The feature that stands out on this target is a glutamate near the end of a helix. It offers a negative charge right beside a greasy patch, so a binder has to satisfy both. The protein is AlpA, a phage transcriptional regulator from the Terrabacteria group, and the binder is a nanobody. Every structure and every ranking here is computed; no experiment stands behind them, so whether any of these designs binds is unknown.

Target sequence: MTAAQVPSSGQLLYTINDVTALTRISRSTIYEHIAAGRLKVVRIGRAVRITRGELERWISDLEERGGDDIA
Starting nanobody: QVQLVESGGGLVQPGGSLRLSCAASGFTLDDYAMGWFRQDPGKEREFVAALRYIFDKTAYADSVKGRFTISRDNAKNTLYLQMNNPKPEDTAVYYCARGRSVLISRSESYYDYWGQGTQVTVSS

Computed backbone of the complex, before any changes:
Amino acid sequence: MTAAQVPSSGQLLYTINDVTALTRISRSTIYEHIAAGRLKVVRIGRAVRITRGELERWISDLEERGGDDIA
Amino acid sequence: QVQLVESGGGLVQPGGSLRLSCAASGFTLDDYAMGWFRQDPGKEREFVAALRYIFDKTAYADSVKGRFTISRDNAKNTLYLQMNNPKPEDTAVYYCARGRSVLISRSESYYDYWGQGTQVTVSS
Repeated sequence: MTAAQVPSSGQLLYTINDVTALTRISRSTIYEHIAAGRLKVVRIGRAVRITRGELERWISDLEERGGDDIA
Repeated sequence: QVQLVESGGGLVQPGGSLRLSCAASGFTLDDYAMGWFRQDPGKEREFVAALRYIFDKTAYADSVKGRFTISRDNAKNTLYLQMNNPKPEDTAVYYCARGRSVLISRSESYYDYWGQGTQVTVSS
């Protein structure tokens, strides 16, 4: 898998790397939000995924909060 | 280096139309929220419209909703503001802005790059 691929906003499931590529939010910040329950994940075996619906909700929530939780 | 260059401003009659363009260089429009703001002399810049590529979201100030349309052309790396049915209160300098992230904001403080502005005058 090349590092140059930009994930599509039409995907059903997103990896953490997909989210960083789409949003430019760091992996560490994303994991902080997951740990705080602000971003919900699904686990498929050991894989962590974020549904499209949750990603849209989370981005909108960040916009409503003025982006203060982004480092 | 990031540059934003607005064009297309000028004099327009009420009920007419005008399209503003913002040519972006030094970055790809997909990666950032993009916005249009406007300013009267001596006032802070007022939010007009913004969009983000991710999940195709747009936002508009209530005062322009239904009359103005924000759009983009990725092949030209250019942002647009289509101004339909303009009113005298739409007279202002219009600025194109790039957000610091993919997140849309109505606050000018969340935009870190700005164009020079283009004057729009709606005759009374």

Residues are counted straight along each chain, not by an antibody numbering scheme. The glutamate is the target's Glu63. In the starting model, the nanobody's Arg52 and Lys57, both in the second binding loop, form salt bridges with it, and the backbone of Ile104 in the third loop hydrogen-bonds to it. Nearby, the nanobody's Phe55 lies over the target's Leu55 and Ile59, while Asp31 in the first loop pairs with the target's Arg24. This starting design is the first template.

The first variant is Y110N, late in the third loop. Tyr110 packs on the target's Gly66, hydrogen-bonds to that residue's backbone, and also hydrogen-bonds to Asp68. The variant outperforms the template in silico and becomes the new one. Asn110 makes only slight contact with Gly66, while the nanobody's Ile54 gains contact with Thr23. Those contacts do not explain the gain, since more is visibly lost than won.

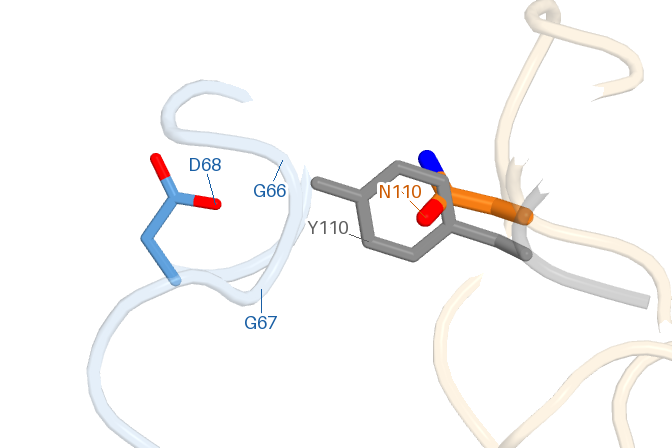
Close-up of Y110N near the target's Gly66, Gly67 and Asp68 (blue), with the old side chain in gray and the new one in orange. Here and below, any dashes link polar atoms that lie close in one sampled model; some don't hold up in repeat predictions, and the text doesn't count them.

Next comes L103I, in the middle of the third loop, where Leu103 packs on the target's Leu62, Glu63 and Ile70. By the model, this variant is more likely to bind, and the mutation is carried forward alongside Y110N. Ile103 gives up Ile70 but reaches Ile25 and Ile59 while keeping Leu62 and Glu63. Tyr32 and Ser101 also come to rest on Arg24. A plausible reason is that the new side chain, equally greasy, meets more of the nonpolar surface.

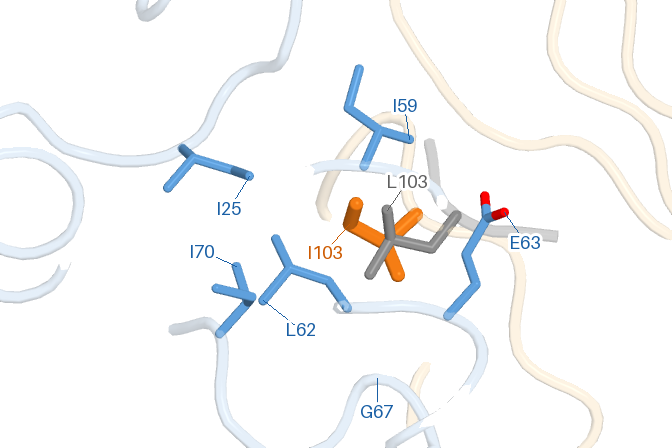
Close-up of L103I with the target's Ile25, Ile59, Leu62, Glu63 and Ile70.

I54L changes a second-loop residue that sits against the target's Ile59. The calculation sees essentially no difference, and the template stays. Leu54 touches Ser9 and Leu22 instead of Ile59. The two side chains are alike in size and greasiness, which may be why the swap is neutral.

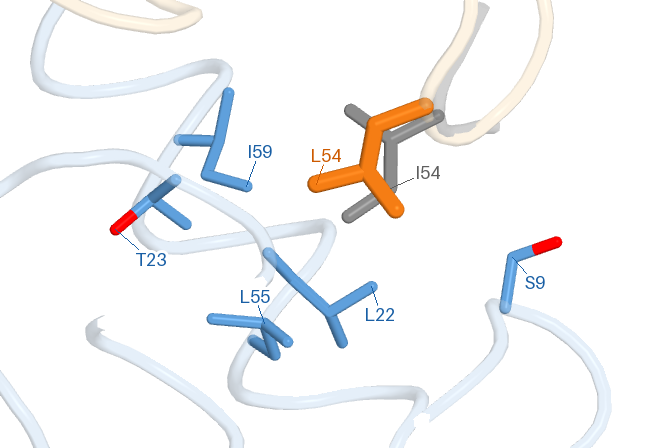
Close-up of I54L with the target's Ser9, Leu22, Thr23 and Ile59.

F55R replaces the aromatic residue that covers the target's Ser9, Arg52, Leu55, Glu56 and Ile59. The mutation is strongly disfavored by the calculation, so the template is kept. Arg55 does form a salt bridge with Glu56, but its other packing disappears, the nanobody shifts, and Asp31 loses its salt bridge with Arg24. The likely problem is a charged chain where a large nonpolar one had been covering the surface.

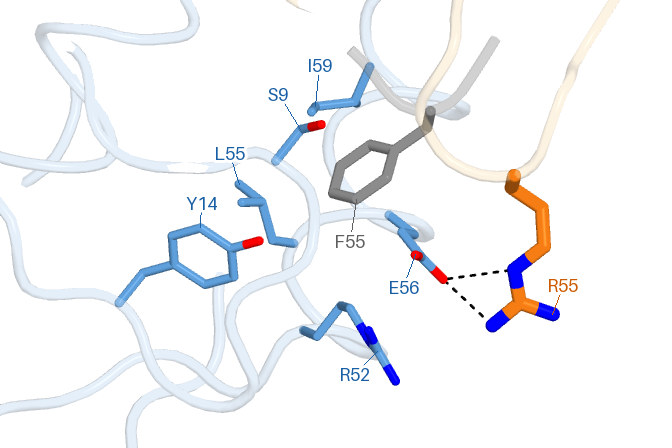
Close-up of F55R with the target's Arg52, Leu55, Glu56 and Ile59.

I104V trims a third-loop residue that packs on Glu63 and hydrogen-bonds to it through its backbone. The result is a tie, and the template is unchanged. Val104 keeps both contacts, and Lys57 adds some packing on Glu63. Losing a little nonpolar bulk seems to matter little here.

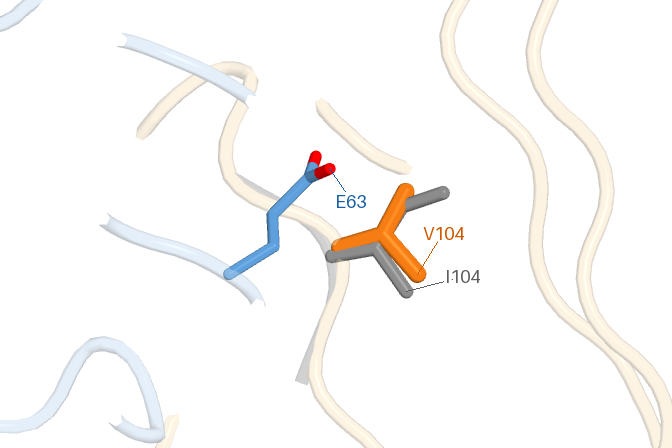
Close-up of I104V beside the target's Glu63.

F55L returns to the aromatic position, which still holds Phe55 in the template. This variant underperforms in silico, plainly though not drastically, and is set aside. Leu55 of the nanobody still packs on the target's Arg52, Leu55 and Glu56, but no longer on Ser9 or Ile59, and Asp31 again loses Arg24. Leucine is greasy but smaller than phenylalanine, so it probably covers too little.

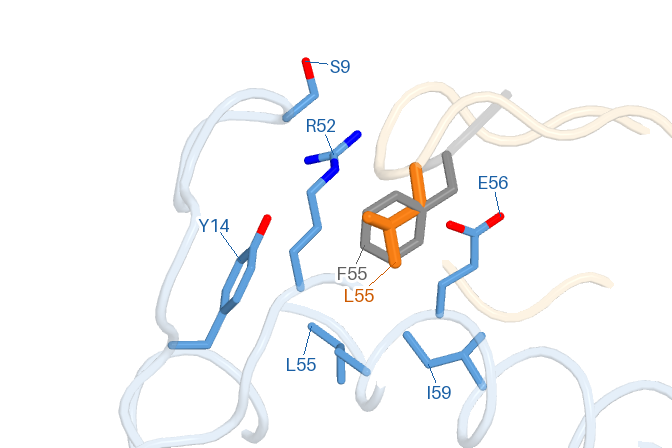
Close-up of F55L with the target's Ser9, Arg52, Leu55, Glu56 and Ile59.

K57H alters the second of the two basic residues facing Glu63, the one whose only listed contact is that salt bridge. The model ranks the variant level with the template, which remains in place. His57 scarcely meets Glu63. With Arg52 still paired to the same glutamate, the second positive charge may be largely redundant.

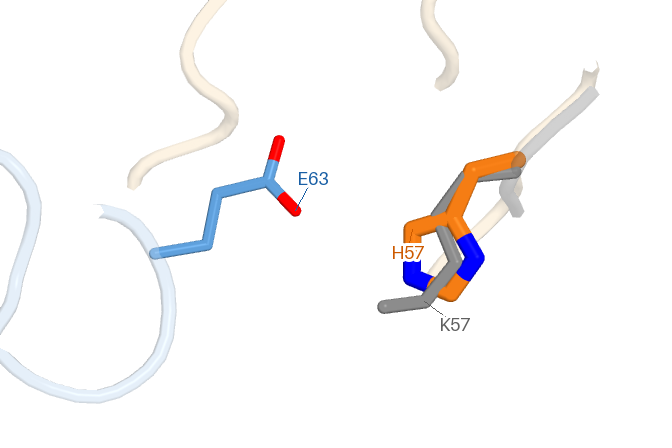
Close-up of K57H beside the target's Glu63.

S101D puts a negative charge at the start of the third loop's contact region, where Ser101 rests on Arg24. The calculation neither favors nor disfavors it, and the template stands. Asp101 packs on Arg24 and Ile25, while Asn110 loses a hydrogen bond to Asp68. An acid beside an arginine is reasonable chemistry, but no salt bridge appears, which may be why nothing is gained.

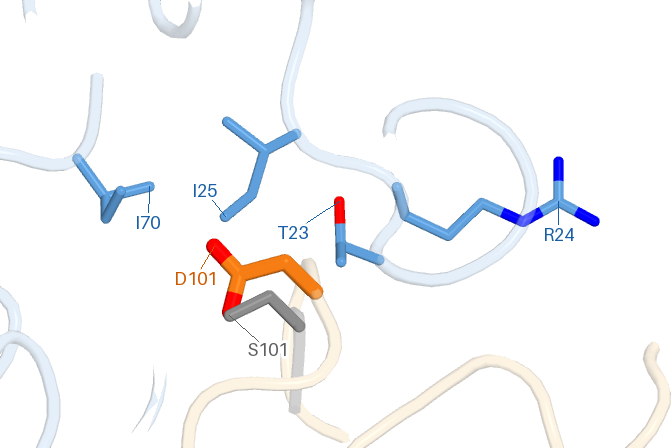
Close-up of S101D with the target's Thr23, Arg24 and Ile25.

I103Y enlarges the residue that lies against Ile25, Ile59, Leu62 and Glu63. By the model, the variant is much less likely to bind, and Ile103 stays. Tyr103 keeps all four contacts and adds Ile70, yet Asp31 and Ser101 lose their packing on Arg24, and Val102 loses a backbone hydrogen bond with Thr23. The bulkier ring may fit only at its neighbors' expense.

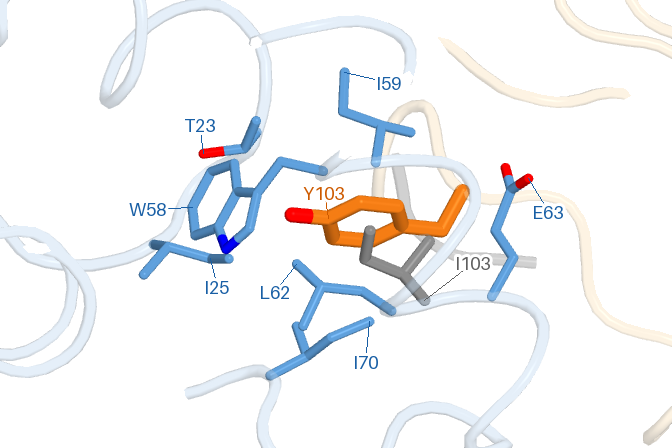
Close-up of I103Y with the target's Ile25, Ile59, Leu62, Glu63 and Ile70.

S101E tests the longer acid where Ser101 touches Arg24. The mutation is expected to hurt badly, and the template is retained. Glu101 packs on Ile70 rather than Arg24, and Ile103 loses Ile25 and Ile59. Since aspartate is tolerated here, the extra length is a likelier culprit than the charge.

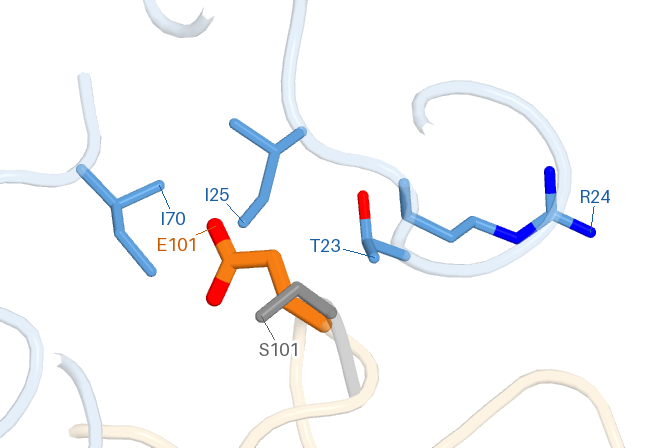
Close-up of S101E with the target's Arg24, Ile25 and Ile70.

D31N removes the charge from the first-loop residue that packs on Arg24 and forms a salt bridge with it. The ranking barely moves, so the template holds. Asn31 uses its side chain to hydrogen-bond to the backbone of the target's Ala21. That new polar contact may make up for the lost ion pair.

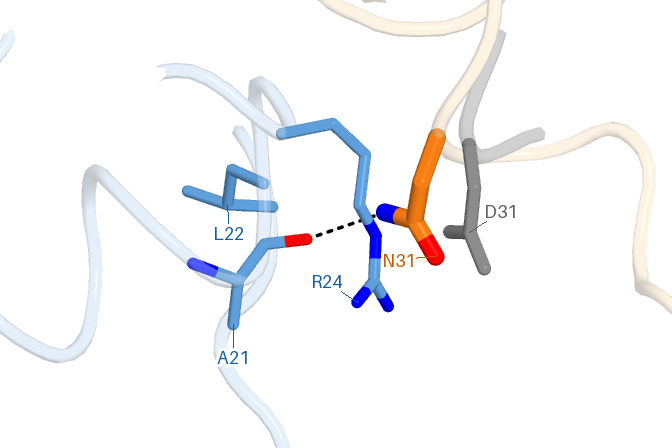
Close-up of D31N with the target's Ala21, Leu22 and Arg24.

I104L keeps a nonpolar residue at the position that packs on Glu63. The variant performs on a par with the template, which is not replaced. Leu104 preserves the packing and the backbone hydrogen bond, even though the nanobody shifts and Asp31 gives up Arg24 for Val6. Tyr32 gains a hydrogen bond to Arg24 and Arg52 one to Ser60, which may balance the loss.

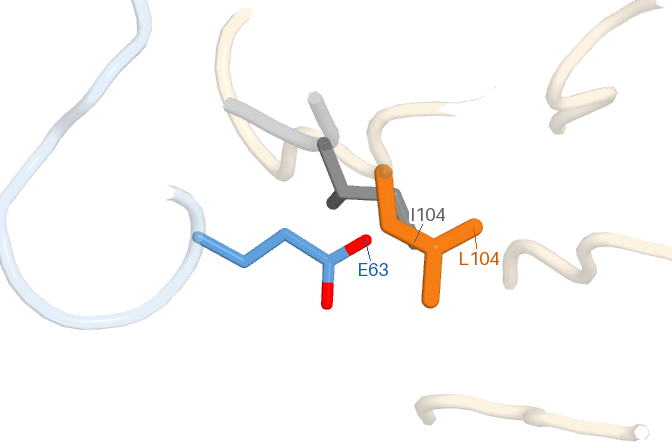
Close-up of I104L beside the target's Glu63.

R52S shortens the second-loop arginine that packs on Ile59 and Glu63 and forms a salt bridge with the latter. The calculation disfavors it heavily, and Arg52 is kept. Ser52 has no lasting contact with the target, and packing on Arg24 by Asp31, Tyr32 and Ser101 goes too. Serine is short and uncharged, so it can replace neither the reach nor the charge.

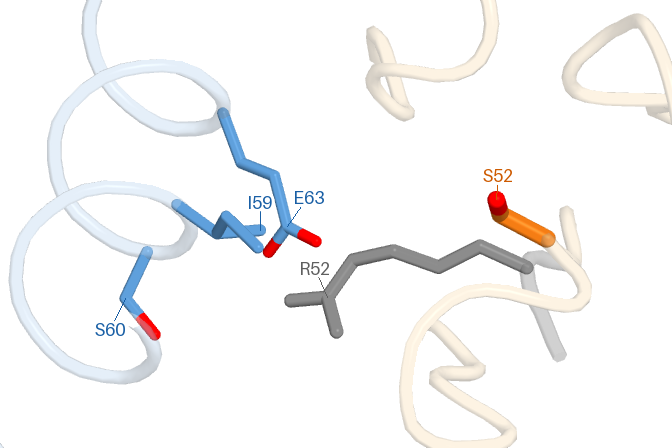
Close-up of R52S with the target's Ile59, Ser60 and Glu63.

D31L places a greasy side chain where Asp31 meets Arg24. This variant is expected to hurt, by a clear but not extreme margin, and the template remains. Leu31 packs on Val6 and leaves Arg24 without its partner. Unlike aspartate or asparagine, leucine has no polar group to offer.

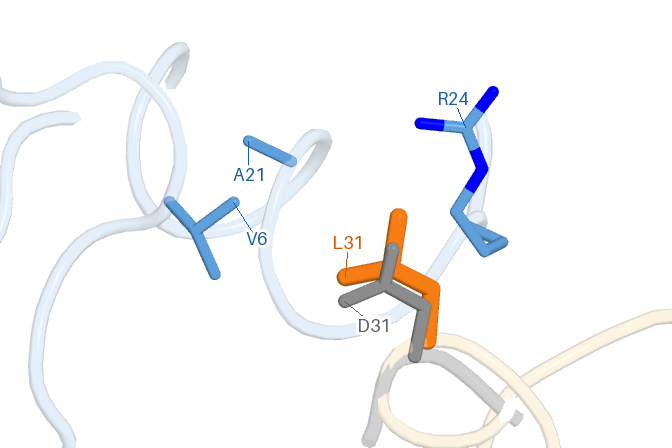
Close-up of D31L with the target's Val6, Ala21 and Arg24.

I104N brings a small polar side chain to the position packed on Glu63. It underperforms by a wide margin in silico, and Ile104 is retained. The backbone hydrogen bond to Glu63 survives, but Asn104 packs on Gly67 instead, the nanobody shifts, and Asp31 and Tyr32 lose Arg24. Asparagine probably offers too little nonpolar surface to hold the old packing.

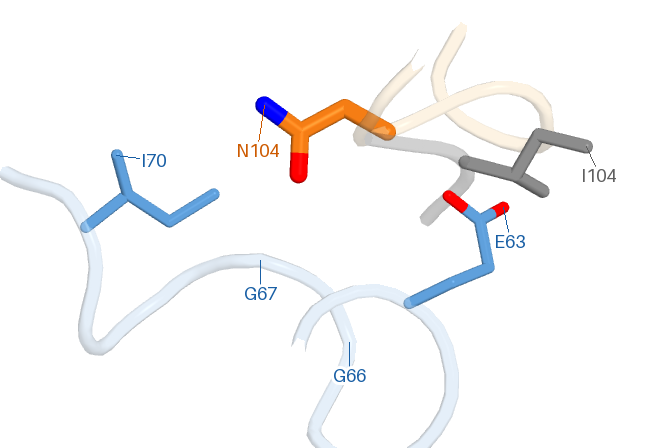
Close-up of I104N with the target's Glu63, Gly66 and Gly67.

S101P changes the small residue resting on Arg24 to proline. By the model, binding becomes far less likely, and the template is kept. Pro101 still touches Arg24, but Val102 loses its backbone hydrogen bond with Thr23 and Ile103 loses Ile25. Proline's rigidity may prevent the loop from taking its preferred shape.

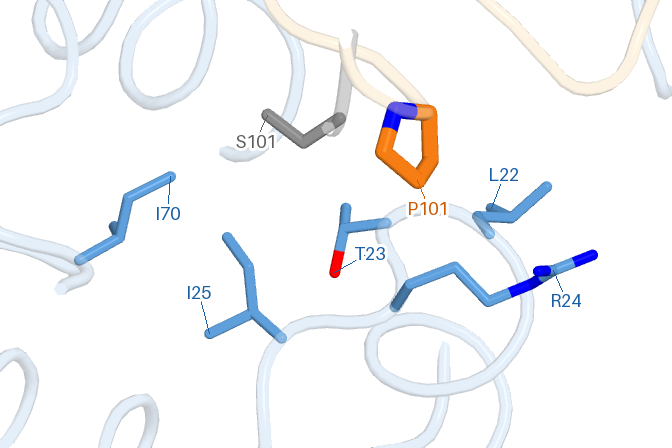
Close-up of S101P with the target's Leu22, Thr23, Arg24 and Ile25.

R52Y puts an aromatic ring where Arg52 pairs with Glu63. The calculation disfavors it severely, and the template is untouched. The model cannot settle on a trustworthy placement, so there are no contacts to interpret. The missing positive charge is the simplest explanation.

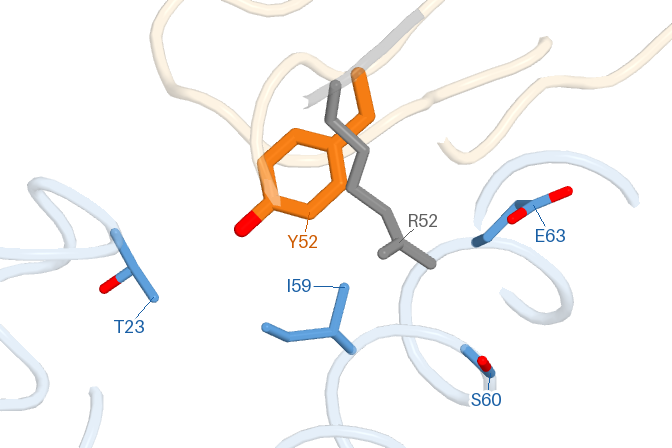
Close-up of R52Y with the target's Thr23, Ile59, Ser60 and Glu63.

I104R sets a long, positively charged chain against Glu63. The variant comes out even with the template, and the mutation is not adopted. Arg104 keeps the old contacts, adds a salt bridge with Glu63 and touches Ile70, while Asn110 loses its hydrogen bond to Asp68. With Arg52 and Lys57 already paired to Glu63, another positive charge may add little.

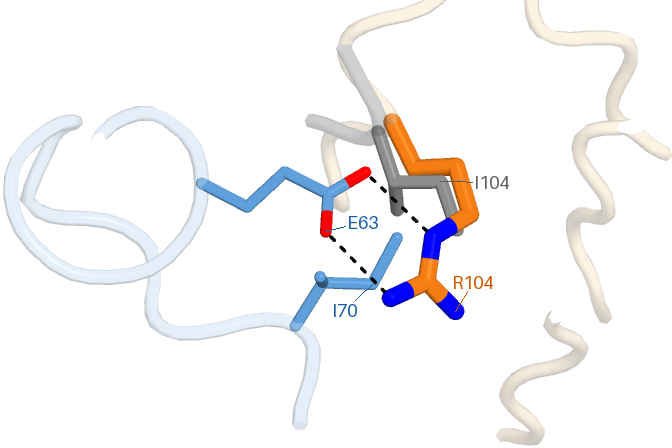
Close-up of I104R with the target's Glu63 and Ile70.

The best design overall is therefore the template carrying L103I/Y110N, predicted to be better than the starting nanobody.

Final nanobody: QVQLVESGGGLVQPGGSLRLSCAASGFTLDDYAMGWFRQDPGKEREFVAALRYIFDKTAYADSVKGRFTISRDNAKNTLYLQMNNPKPEDTAVYYCARGRSVIISRSESNYDYWGQGTQVTVSS

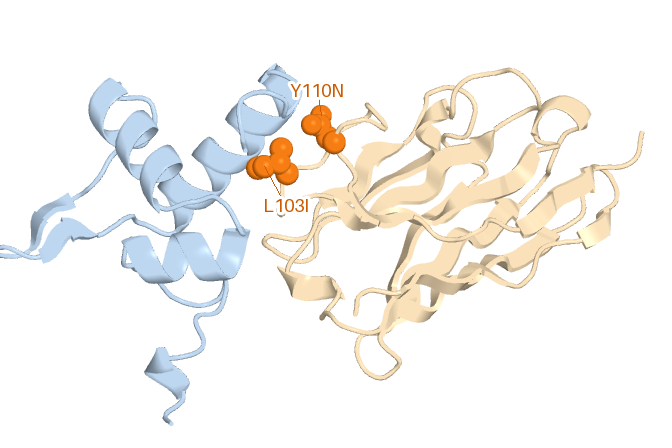
The whole final complex, with the target in pale blue, the nanobody in pale orange, and the side chains that differ from the start as orange spheres.

What the predictions favor is a binder that answers Glu63 with a positive charge and covers the greasy surface beside it. Position 52 carries the charge: arginine is favored, and both serine and tyrosine cost a great deal. Lys57 faces the same glutamate but looks replaceable, at least by histidine.

Position 55 wants a large aromatic side chain. Leucine falls short and arginine does much worse, even with a new salt bridge. Position 103 wants a compact nonpolar residue, with isoleucine ahead of leucine and tyrosine far behind. Position 54 accepts isoleucine or leucine equally.

Around the target's Arg24, position 31 should stay polar, since aspartate and asparagine rank alike and leucine ranks lower. Position 101 should stay short and free of proline: serine and aspartate are tolerated, glutamate is not. Position 104 is more forgiving, taking isoleucine, valine, leucine or arginine, all of which keep packing on Glu63; asparagine, which does not, is best avoided. At position 110 asparagine is preferred to tyrosine, though the contacts leave the reason open.

The broader caution is that a new contact is no guarantee of a better prediction. Arg55 and Tyr103 both gain one, and both rank far lower.